Substitutions in a nanobody directed at a PqqD family protein

The target was a PqqD family protein from a Candidatus Bathyarchaeota archaeon.

Target sequence: MSPNIFAKLFRRRRRESREAPTREDFMKLIPVRNPIVEWGEYADGGVYIVVRKGGGVKKEKRLNLDDIGSFIWLNMDGRNSVEDILSRICSKYKLAKVEAETPLLLFLRRLAERKLIAFLPREAISIGEKRRGRRSSSEG

Starting nanobody, numbered sequentially along the chain: QVQLVESGGGLVQAEGSLRLSCLVSGDISDFDYMGWYRQAPGKQREFVARIWSDGVTNYADSVRGRFTISKDNSKKTLYLQMGSLQPEDTAVYYCRLRASGSYWGQGTQVTVSS

Predicted structure:
Amino acid sequence: MSPNIFAKLFRRRRRESREAPTREDFMKLIPVRNPIVEWGEYADGGVYIVVRKGGGVKKEKRLNLDDIGSFIWLNMDGRNSVEDILSRICSKYKLAKVEAETPLLLFLRRLAERKLIAFLPREAISIGEKRRGRRSSSEG
Amino acid sequence: QVQLVESGGGLVQAEGSLRLSCLVSGDISDFDYMGWYRQAPGKQREFVARIWSDGVTNYADSVRGRFTISKDNSKKTLYLQMGSLQPEDTAVYYCRLRASGSYWGQGTQVTVSS
């Protein structure tokens, strides 16, 4: 369930930290896809994300991701941190960490600026799951 | 030339279980991932589960915790263990192998009755 949790996380957060996290702290965050964002995978494997310009349906565009972008997006399943994704990029594409880190961070920043993803500490994800699970044993 | 053949579909009551199999024939020594997709009548094909060549898995949120994807390399078989099935899981399930291109099976019907 929890689309309301993500909707709240994607609203402007006025009481966020006044300081940006360090790069090292950021690498431990978990990127999550915005659940109200429409996206899909073409039959031949590429990922597209539906983006609206100006808020109207007729102004929808598809942001088509390349091979590496699609890999990154598909691995944003709420369990991989930024550093986990970086390690997987390096392993799959035979890249050194110094070659892949900056392009990854820029890509993630652009997605976040468009409100397509957010970054959560692992603890925040666990709290959301616990709240859902605790109610299932209810008497009514 | 790679061919994928799904099996294990059928009719099952809600809360029941099924195990789907996908037998792969041909050379699969260098693939990116294998996966399961499904298509309900009148809907677009949607992702269900994926297993990458290194063993990492991804799941659609709607099936996480209920479905388990796995593979047996010696038998060249991909599996989908489906538990706690609900009527909305009713669909044709397709096996996929992604390498330099994509290969799809012909699908197997899963019908969950209430």
């Amino acid at each position: 369930m929890s689309p309301n949790i993500f909707a709240k996380l994607f609203r402007r957060r006025r009481r966020e930290s006044r300081e940006a996290p360090t790069r090292e702290d950021f690498m431990k965050l978990i990127p999550v896809r915005n659940p109200i964002v429409e996206w899909g995978e073409y039959a031949d494997g590429g990922v597209y994300i539906v983006v609206r310009k100006g808020g109207g349906v007729k102004k929808e565009k598809r942001l088509n991701l390349d091979d590496i972008g699609s890999f990154i997006w598909l691995n944003m399943d709420g369990r991989n941190s930024v550093e986990d994704i970086l390690s997987r990029i390096c392993s799959k594409y035979k890249l050194a960490k110094v070659e892949a880190e900056t392009p990854l961070l820029l890509f993630l920043r652009r997605l976040a600026e468009r409100k397509l993803i957010a970054f959560l500490p692992r603890e925040a994800i666990s709290i959301g799951e616990k709240r859902r699970g605790r109610r299932s044993s209810s008497e009514g | 030339q790679v061919q994928l053949v799904e099996s294990g579909g059928g009719l099952v009551q809600a809360e029941g279980s099924l195990r789907l199999s996908c037998l792969v024939s041909g050379d699969i020594s260098d693939f990116d991932y294998m996966g399961w997709y499904r298509q309900a009548p009148g809907k677009q094909r949607e992702f269900v589960a994926r297993i990458w060549s290194d063993g990492v898995t991804n799941y659609a949120d709607s099936v996480r915790g209920r479905f388990t994807i796995s593979k047996d390399n010696s038998k060249k078989t991909l599996y989908l263990q489906m538990g706690s099935l609900q009527p909305e899981d009713t669909a044709v399930y397709y096996c996929r192998l992604r390498a330099s291109g994509s290969y799809w099976g012909q699908g197997t019907q899963v019908t969950v009755s209430s």

Every structure and every effect on binding described here came from computation, and none was measured in an experiment.

The first step was Arg50Tyr, in the binder's CDR2, and with it engagement of the target was predicted to be impaired. A flexible, positive side chain gave way to a neutral aromatic ring. Neither the starting nanobody nor the variant could be placed reliably on the target, so no particular contact could be blamed. The starting design remained the incumbent.

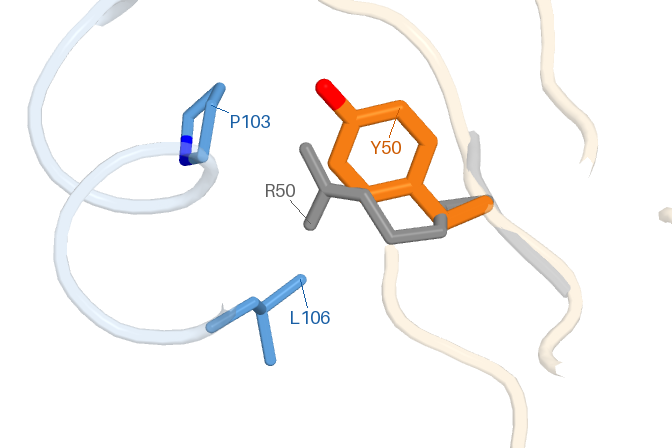
Binder Arg50Tyr near target Pro103 and Leu106, with the old binder laid onto the new pose, the old side chain in gray, the new one in orange and target residues in blue. In every panel, a dashed line is a polar contact in that particular model; the text counts only contacts that most of the models share.

When Thr57Val in CDR2 and Arg96His in CDR3 were put into the binder together, predicted affinity fell. The first replaced a hydroxyl with a methyl group, and the second replaced a long cation with a shorter, mostly neutral ring. The docking stayed uncertain, their effects could not be separated, and both were dropped.

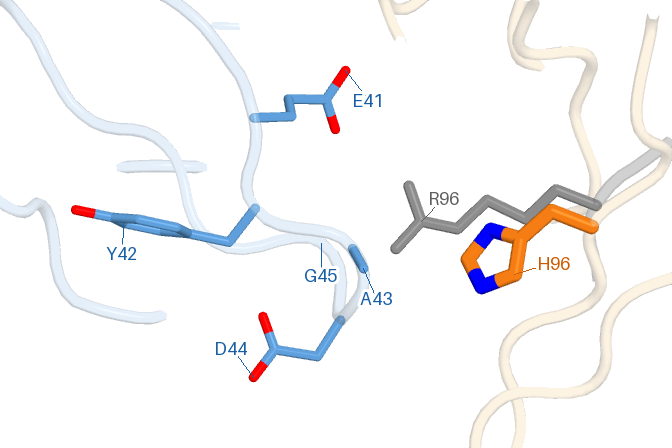
Binder Arg96His beside the target stretch from Glu41 to Gly45.

For Asp54Phe, in CDR2, the model expected binding to fall. A small carboxylate became a large hydrophobic ring, which generally pays off only if it finds a surface to lie against. There was no dependable structure to show whether it had.

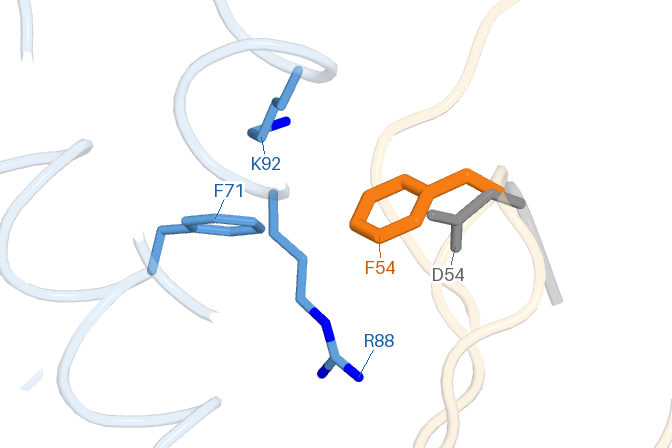
Binder Asp54Phe with target Phe71, Arg88 and Lys92.

Next came Asn58Phe, also in CDR2, and computed binding went down. Asparagine can both donate and accept hydrogen bonds, and the phenyl ring gave up that capacity. This may have mattered, although the binder's position was too doubtful to identify a lost partner.

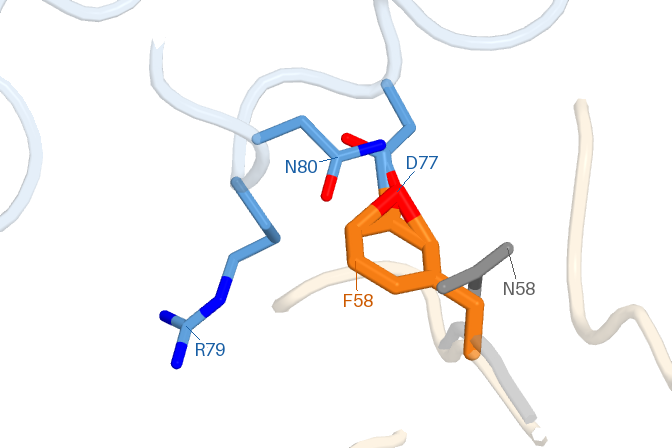
Binder Asn58Phe with target Asp77, Arg79 and Asn80, the old binder superposed on the new pose.

Once the binder took on Arg96Asn in CDR3, its modelled engagement was impaired. This time the arginine was changed alone, so the cost belonged to that position. The amide stayed polar but had neither the charge nor the reach, and the unsettled complex could not show which was missed.

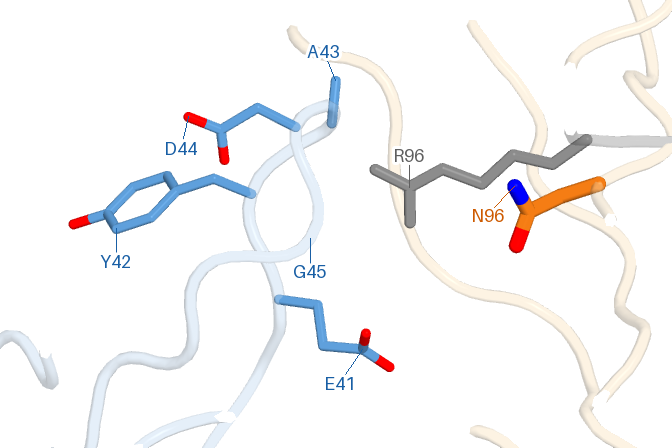
Binder Arg96Asn with target Glu41, Tyr42, Ala43, Asp44 and Gly45.

Putting Asn58Lys into CDR2 lowered the predicted affinity. A long, positive side chain had now joined an aromatic one in falling short of the small neutral amide. No trustworthy contacts were available to explain it, and the incumbent kept Asn58.

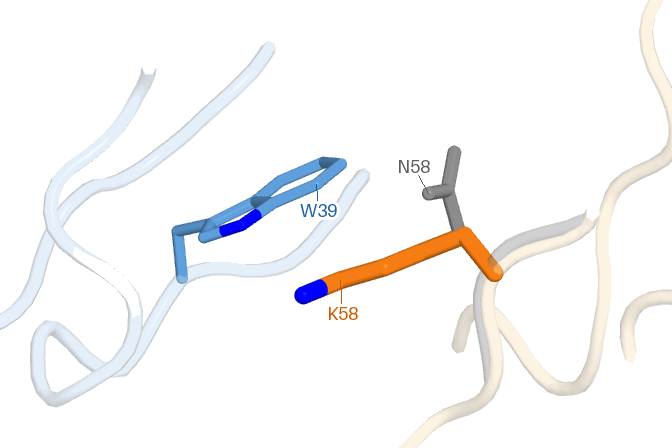
Binder Asn58Lys near target Trp39, with the old binder overlaid on the new pose.

For Trp52Tyr, in CDR2, binding was expected to weaken. The position stayed aromatic, but the ring system shrank and its hydrogen-bond donor moved. That suggested aromatic character alone was not enough, an inference from chemistry because neither design docked convincingly.

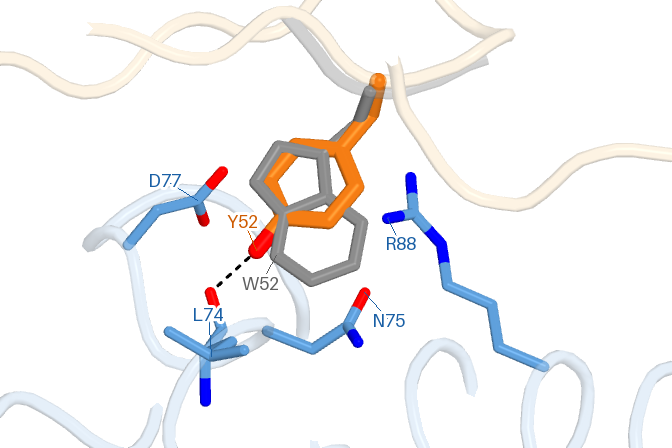
Binder Trp52Tyr with target Leu74, Asn75, Asp77 and Arg88, the old binder laid onto the new pose.

Then came Arg96Gly in CDR3, and predicted binding went down. Glycine removed the side chain entirely and allowed the backbone more freedom. Either change could have been costly, and without a settled orientation the two could not be told apart.

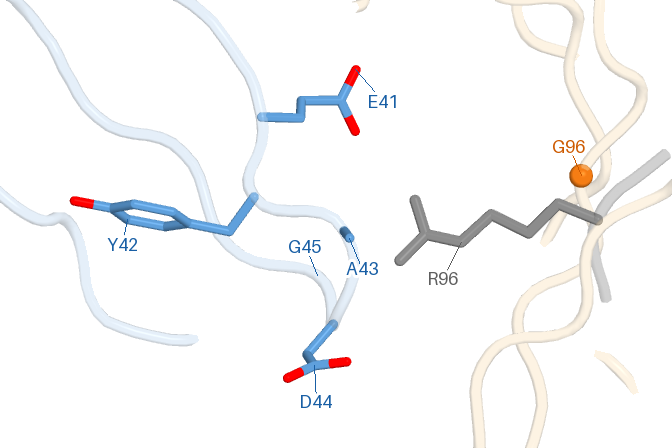
Binder Arg96Gly alongside target residues Glu41 through Gly45.

When the binder took on Asp32Gly and Tyr33Asp, neighbours in CDR1, its engagement was predicted to suffer. Together they moved a negative charge one place along the loop, removed an aromatic ring and probably added flexibility. The binding geometry remained unresolved, and neither substitution could be singled out.

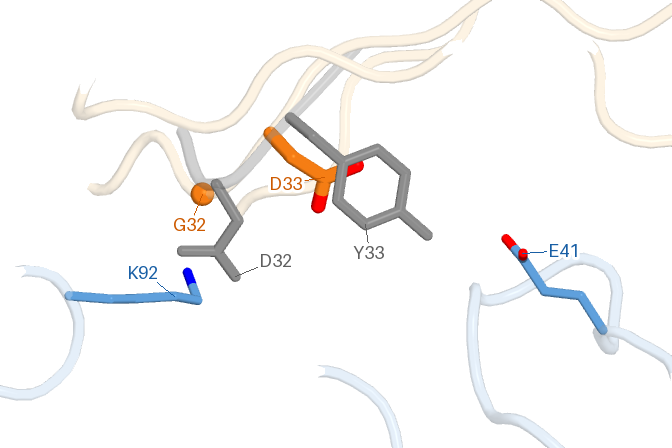
Binder Asp32Gly and Tyr33Asp with target Glu41 and Lys92.

With Arg50Lys put into CDR2, computed affinity fell. Lysine kept the positive charge but lacked the flat guanidinium group and its spread of hydrogen-bond donors. Since tyrosine had also lost ground, the position seemed to favor arginine specifically, though no firm pose backed that reading.

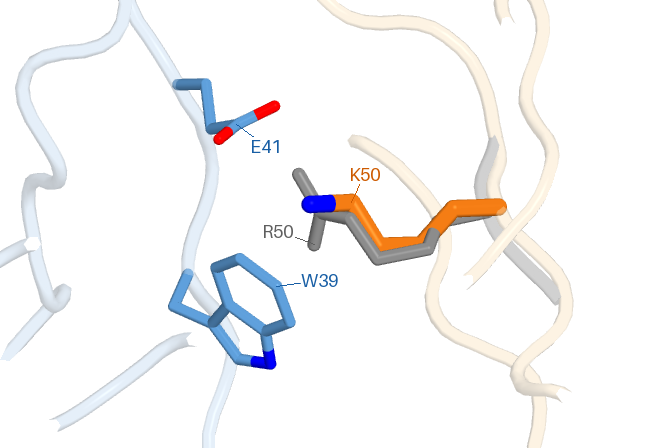
Binder Arg50Lys with target Trp39 and Glu41, the old binder superposed on the new pose.

For Asp32Ser in CDR1 combined with Arg96Glu in CDR3, the model expected binding to fall. One removed a negative charge and the other reversed a positive one. The result matched the other losses of binder Arg96, but the serine might have contributed, and the placement was again too uncertain to read.

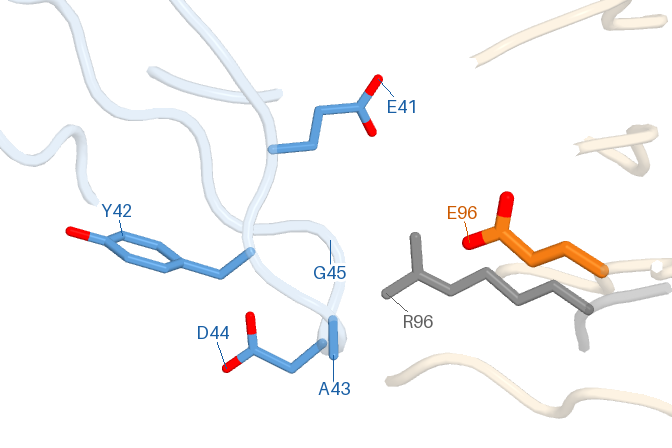
Binder Arg96Glu with the target segment spanning Glu41 to Gly45.

The next substitution was Asn58Trp in CDR2, and modelled binding went down. Phenylalanine, lysine and tryptophan are all larger than asparagine, so limited room or a need for a short polar group would have fitted all three. No credible interface was available to decide, and the starting sequence was still the incumbent.

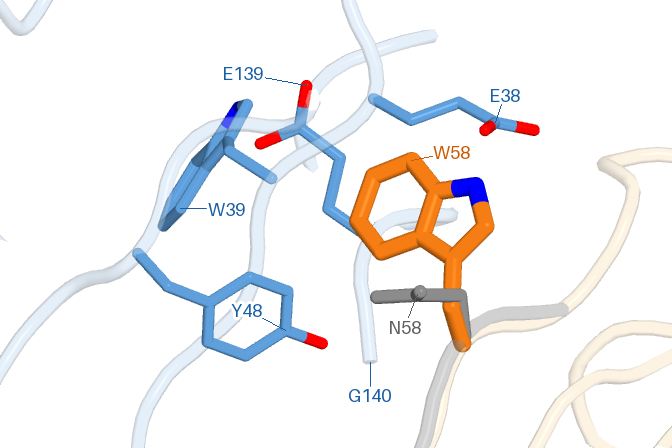
Binder Asn58Trp with target Glu38, Trp39, Tyr48, Glu139 and Gly140, the old binder overlaid on the new pose.

When the binder took on Val56Tyr and Asn58Ser, both in CDR2, its predicted engagement was greatly enhanced. For the first time the nanobody settled into a well-defined position. Its Tyr56 hydrogen-bonded to Asp77 and Asn80 in a target loop, and lay against those residues and the helical Arg88. Binder Ser58 also touched target Asp77 and made a hydrogen bond to it.

Tyrosine plausibly suited this polar patch because it offered a broad ring for packing and a hydroxyl for hydrogen bonding, where valine had only a short hydrocarbon branch. This step alone could not divide the credit, however. Both substitutions were carried forward in the new incumbent.

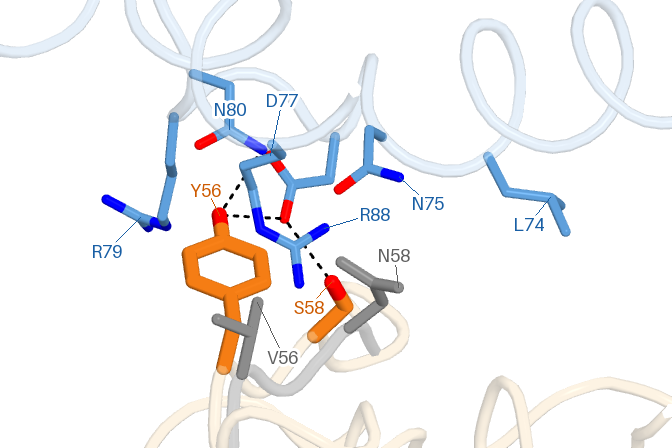
Binder Val56Tyr and Asn58Ser with target Leu74, Asn75, Asp77, Arg79, Asn80 and Arg88.

Putting Trp52Asn in CDR2 and Arg98Tyr in CDR3 into that incumbent made predicted affinity fall sharply. Beforehand, binder Trp52 had rested on target Phe71, Leu74, Asn75 and Arg88, all in helices, while binder Arg98 had leaned on target Gly45. Afterwards the complex no longer had a dependable arrangement. A small amide could hardly cover the partly hydrophobic surface that the indole had covered, which made the tryptophan the likelier cause, although the paired change left that open. Neither substitution was kept.

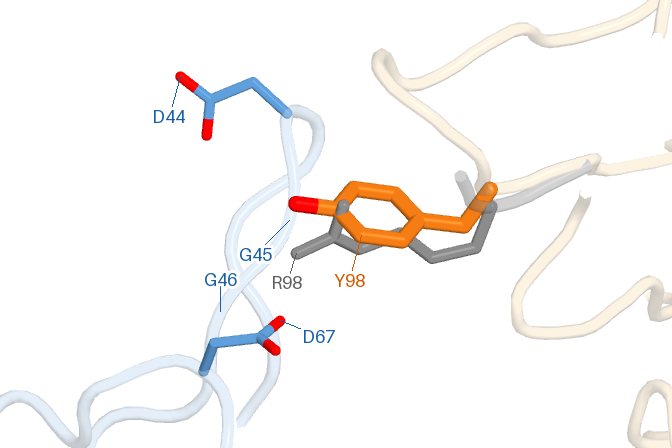
Binder Arg98Tyr with target Asp44, Gly45, Gly46 and Asp67, the variant laid onto the earlier design's pose.

For Ser58Asn, which restored the original CDR2 residue, the model expected binding to rise. Serine had engaged only target Asp77. Asparagine gave up the close packing there but kept a hydrogen bond to it and added one to target Asn75, and binder Trp52 gained a hydrogen bond to Asn75 as well. The amide apparently had the length and polarity to bridge the target's helix and the adjoining loop, which would also fit the earlier results with bulkier residues.

This variant became the incumbent. It differed from the start only by Val56Tyr, so the large earlier gain could now be assigned to the tyrosine.

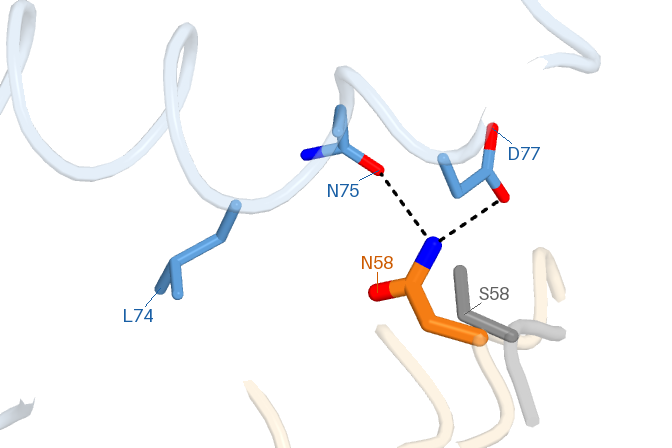
Binder Ser58Asn with target Leu74, Asn75 and Asp77.

Then came Asp54Leu in CDR2, and computed binding went down steeply. The aspartate had formed a salt bridge with target Arg88, whereas leucine sat against target Ser91 and Lys92, and the whole binder shifted. Binder Tyr56 picked up packing and a hydrogen bond with target Ser91 but lost its hydrogen bond to Asp77. Binder Trp52 lost its bond to target Asn75, the framework residue Tyr37 stopped packing against target Glu41, and binder Asp32 came close to the like charge of target Asp67.

The salt bridge therefore seemed to hold the wider interface in register, a job that neither leucine nor the earlier phenylalanine could do. The incumbent kept Asp54.

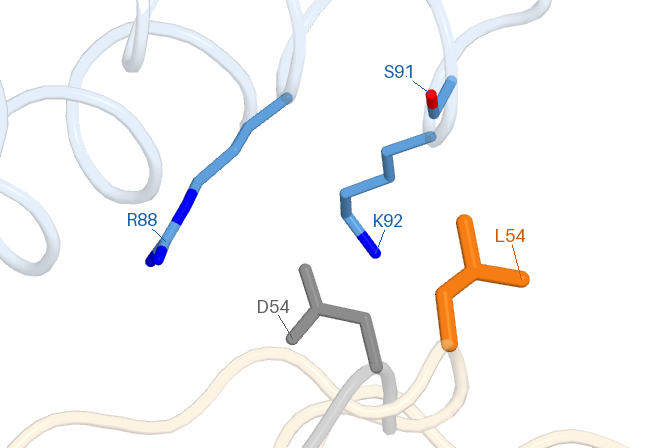
Binder Asp54Leu with target Arg88, Ser91 and Lys92.

When the binder took on Arg98Tyr alone in CDR3, its engagement was predicted to be roughly preserved. Tyrosine lay against target Gly45 as arginine had, and added a hydrogen bond to target Asp67. That bond brought no clear benefit, and the contacts did not explain why. The substitution was not adopted, but its neutrality pointed to Trp52Asn as the source of the earlier collapse, with the caveat that binder position 58 had then been serine.

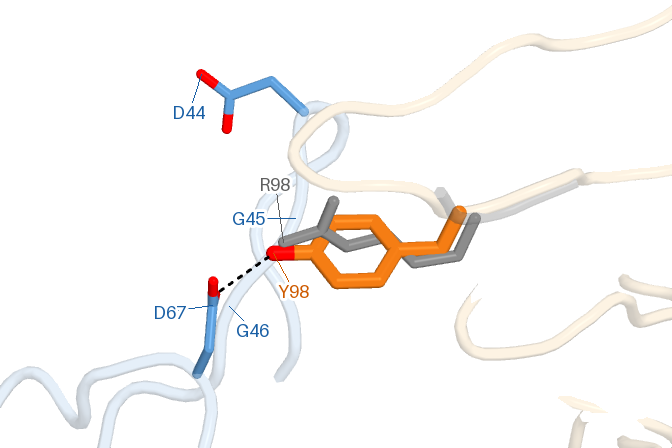
Binder Arg98Tyr with target Asp44, Gly45, Gly46 and Asp67.

The best design overall was thus the starting nanobody with the single substitution Val56Tyr. It had a confidently modelled interface and was predicted to bind far better than the start.

Final sequence: QVQLVESGGGLVQAEGSLRLSCLVSGDISDFDYMGWYRQAPGKQREFVARIWSDGYTNYADSVRGRFTISKDNSKKTLYLQMGSLQPEDTAVYYCRLRASGSYWGQGTQVTVSS

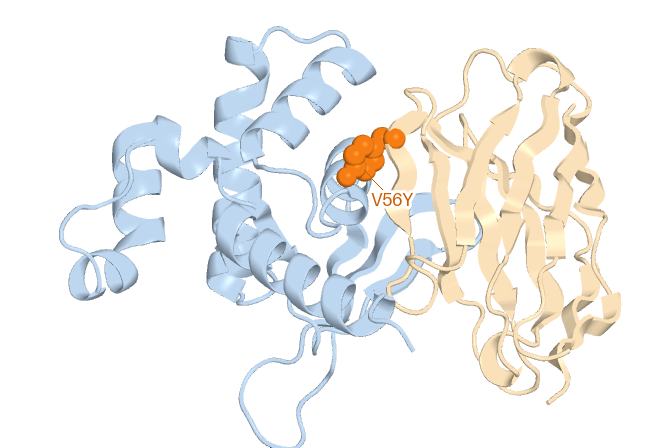
The whole final complex, with the target in pale blue, the binder in pale orange and the Val56Tyr side chain as orange spheres.

The predictions favored a binder whose CDR2 matched the target's helices and the loop between them. That meant tyrosine at binder position 56 to pack and hydrogen-bond at target Asp77 and Asn80, and tryptophan at 52 to cover target Phe71, Leu74 and Asn75. It also meant aspartate at 54 to pair with target Arg88, and a compact asparagine at 58 to link target Asn75 and Asp77.

A second patch centred on target Glu41, in a strand. In the final model, binder Arg50 and Arg96 formed salt bridges with it, and binder Tyr33 and Tyr37 hydrogen-bonded to it. Arg96 also reached the backbone of target Tyr42 and Ala43, while elsewhere binder Asp32 paired with target Lys92. These contacts offered a likely reason to keep both arginines and the CDR1 pair, although the substitutions there were made before any pose was secure, and those in CDR1 never singly.

Binder position 98 accepted either arginine or tyrosine. Otherwise the predictions argued against hydrophobic replacements for Asp54, smaller side chains at 52, bulky ones at 58, and giving up either arginine facing target Glu41, even for lysine at position 50.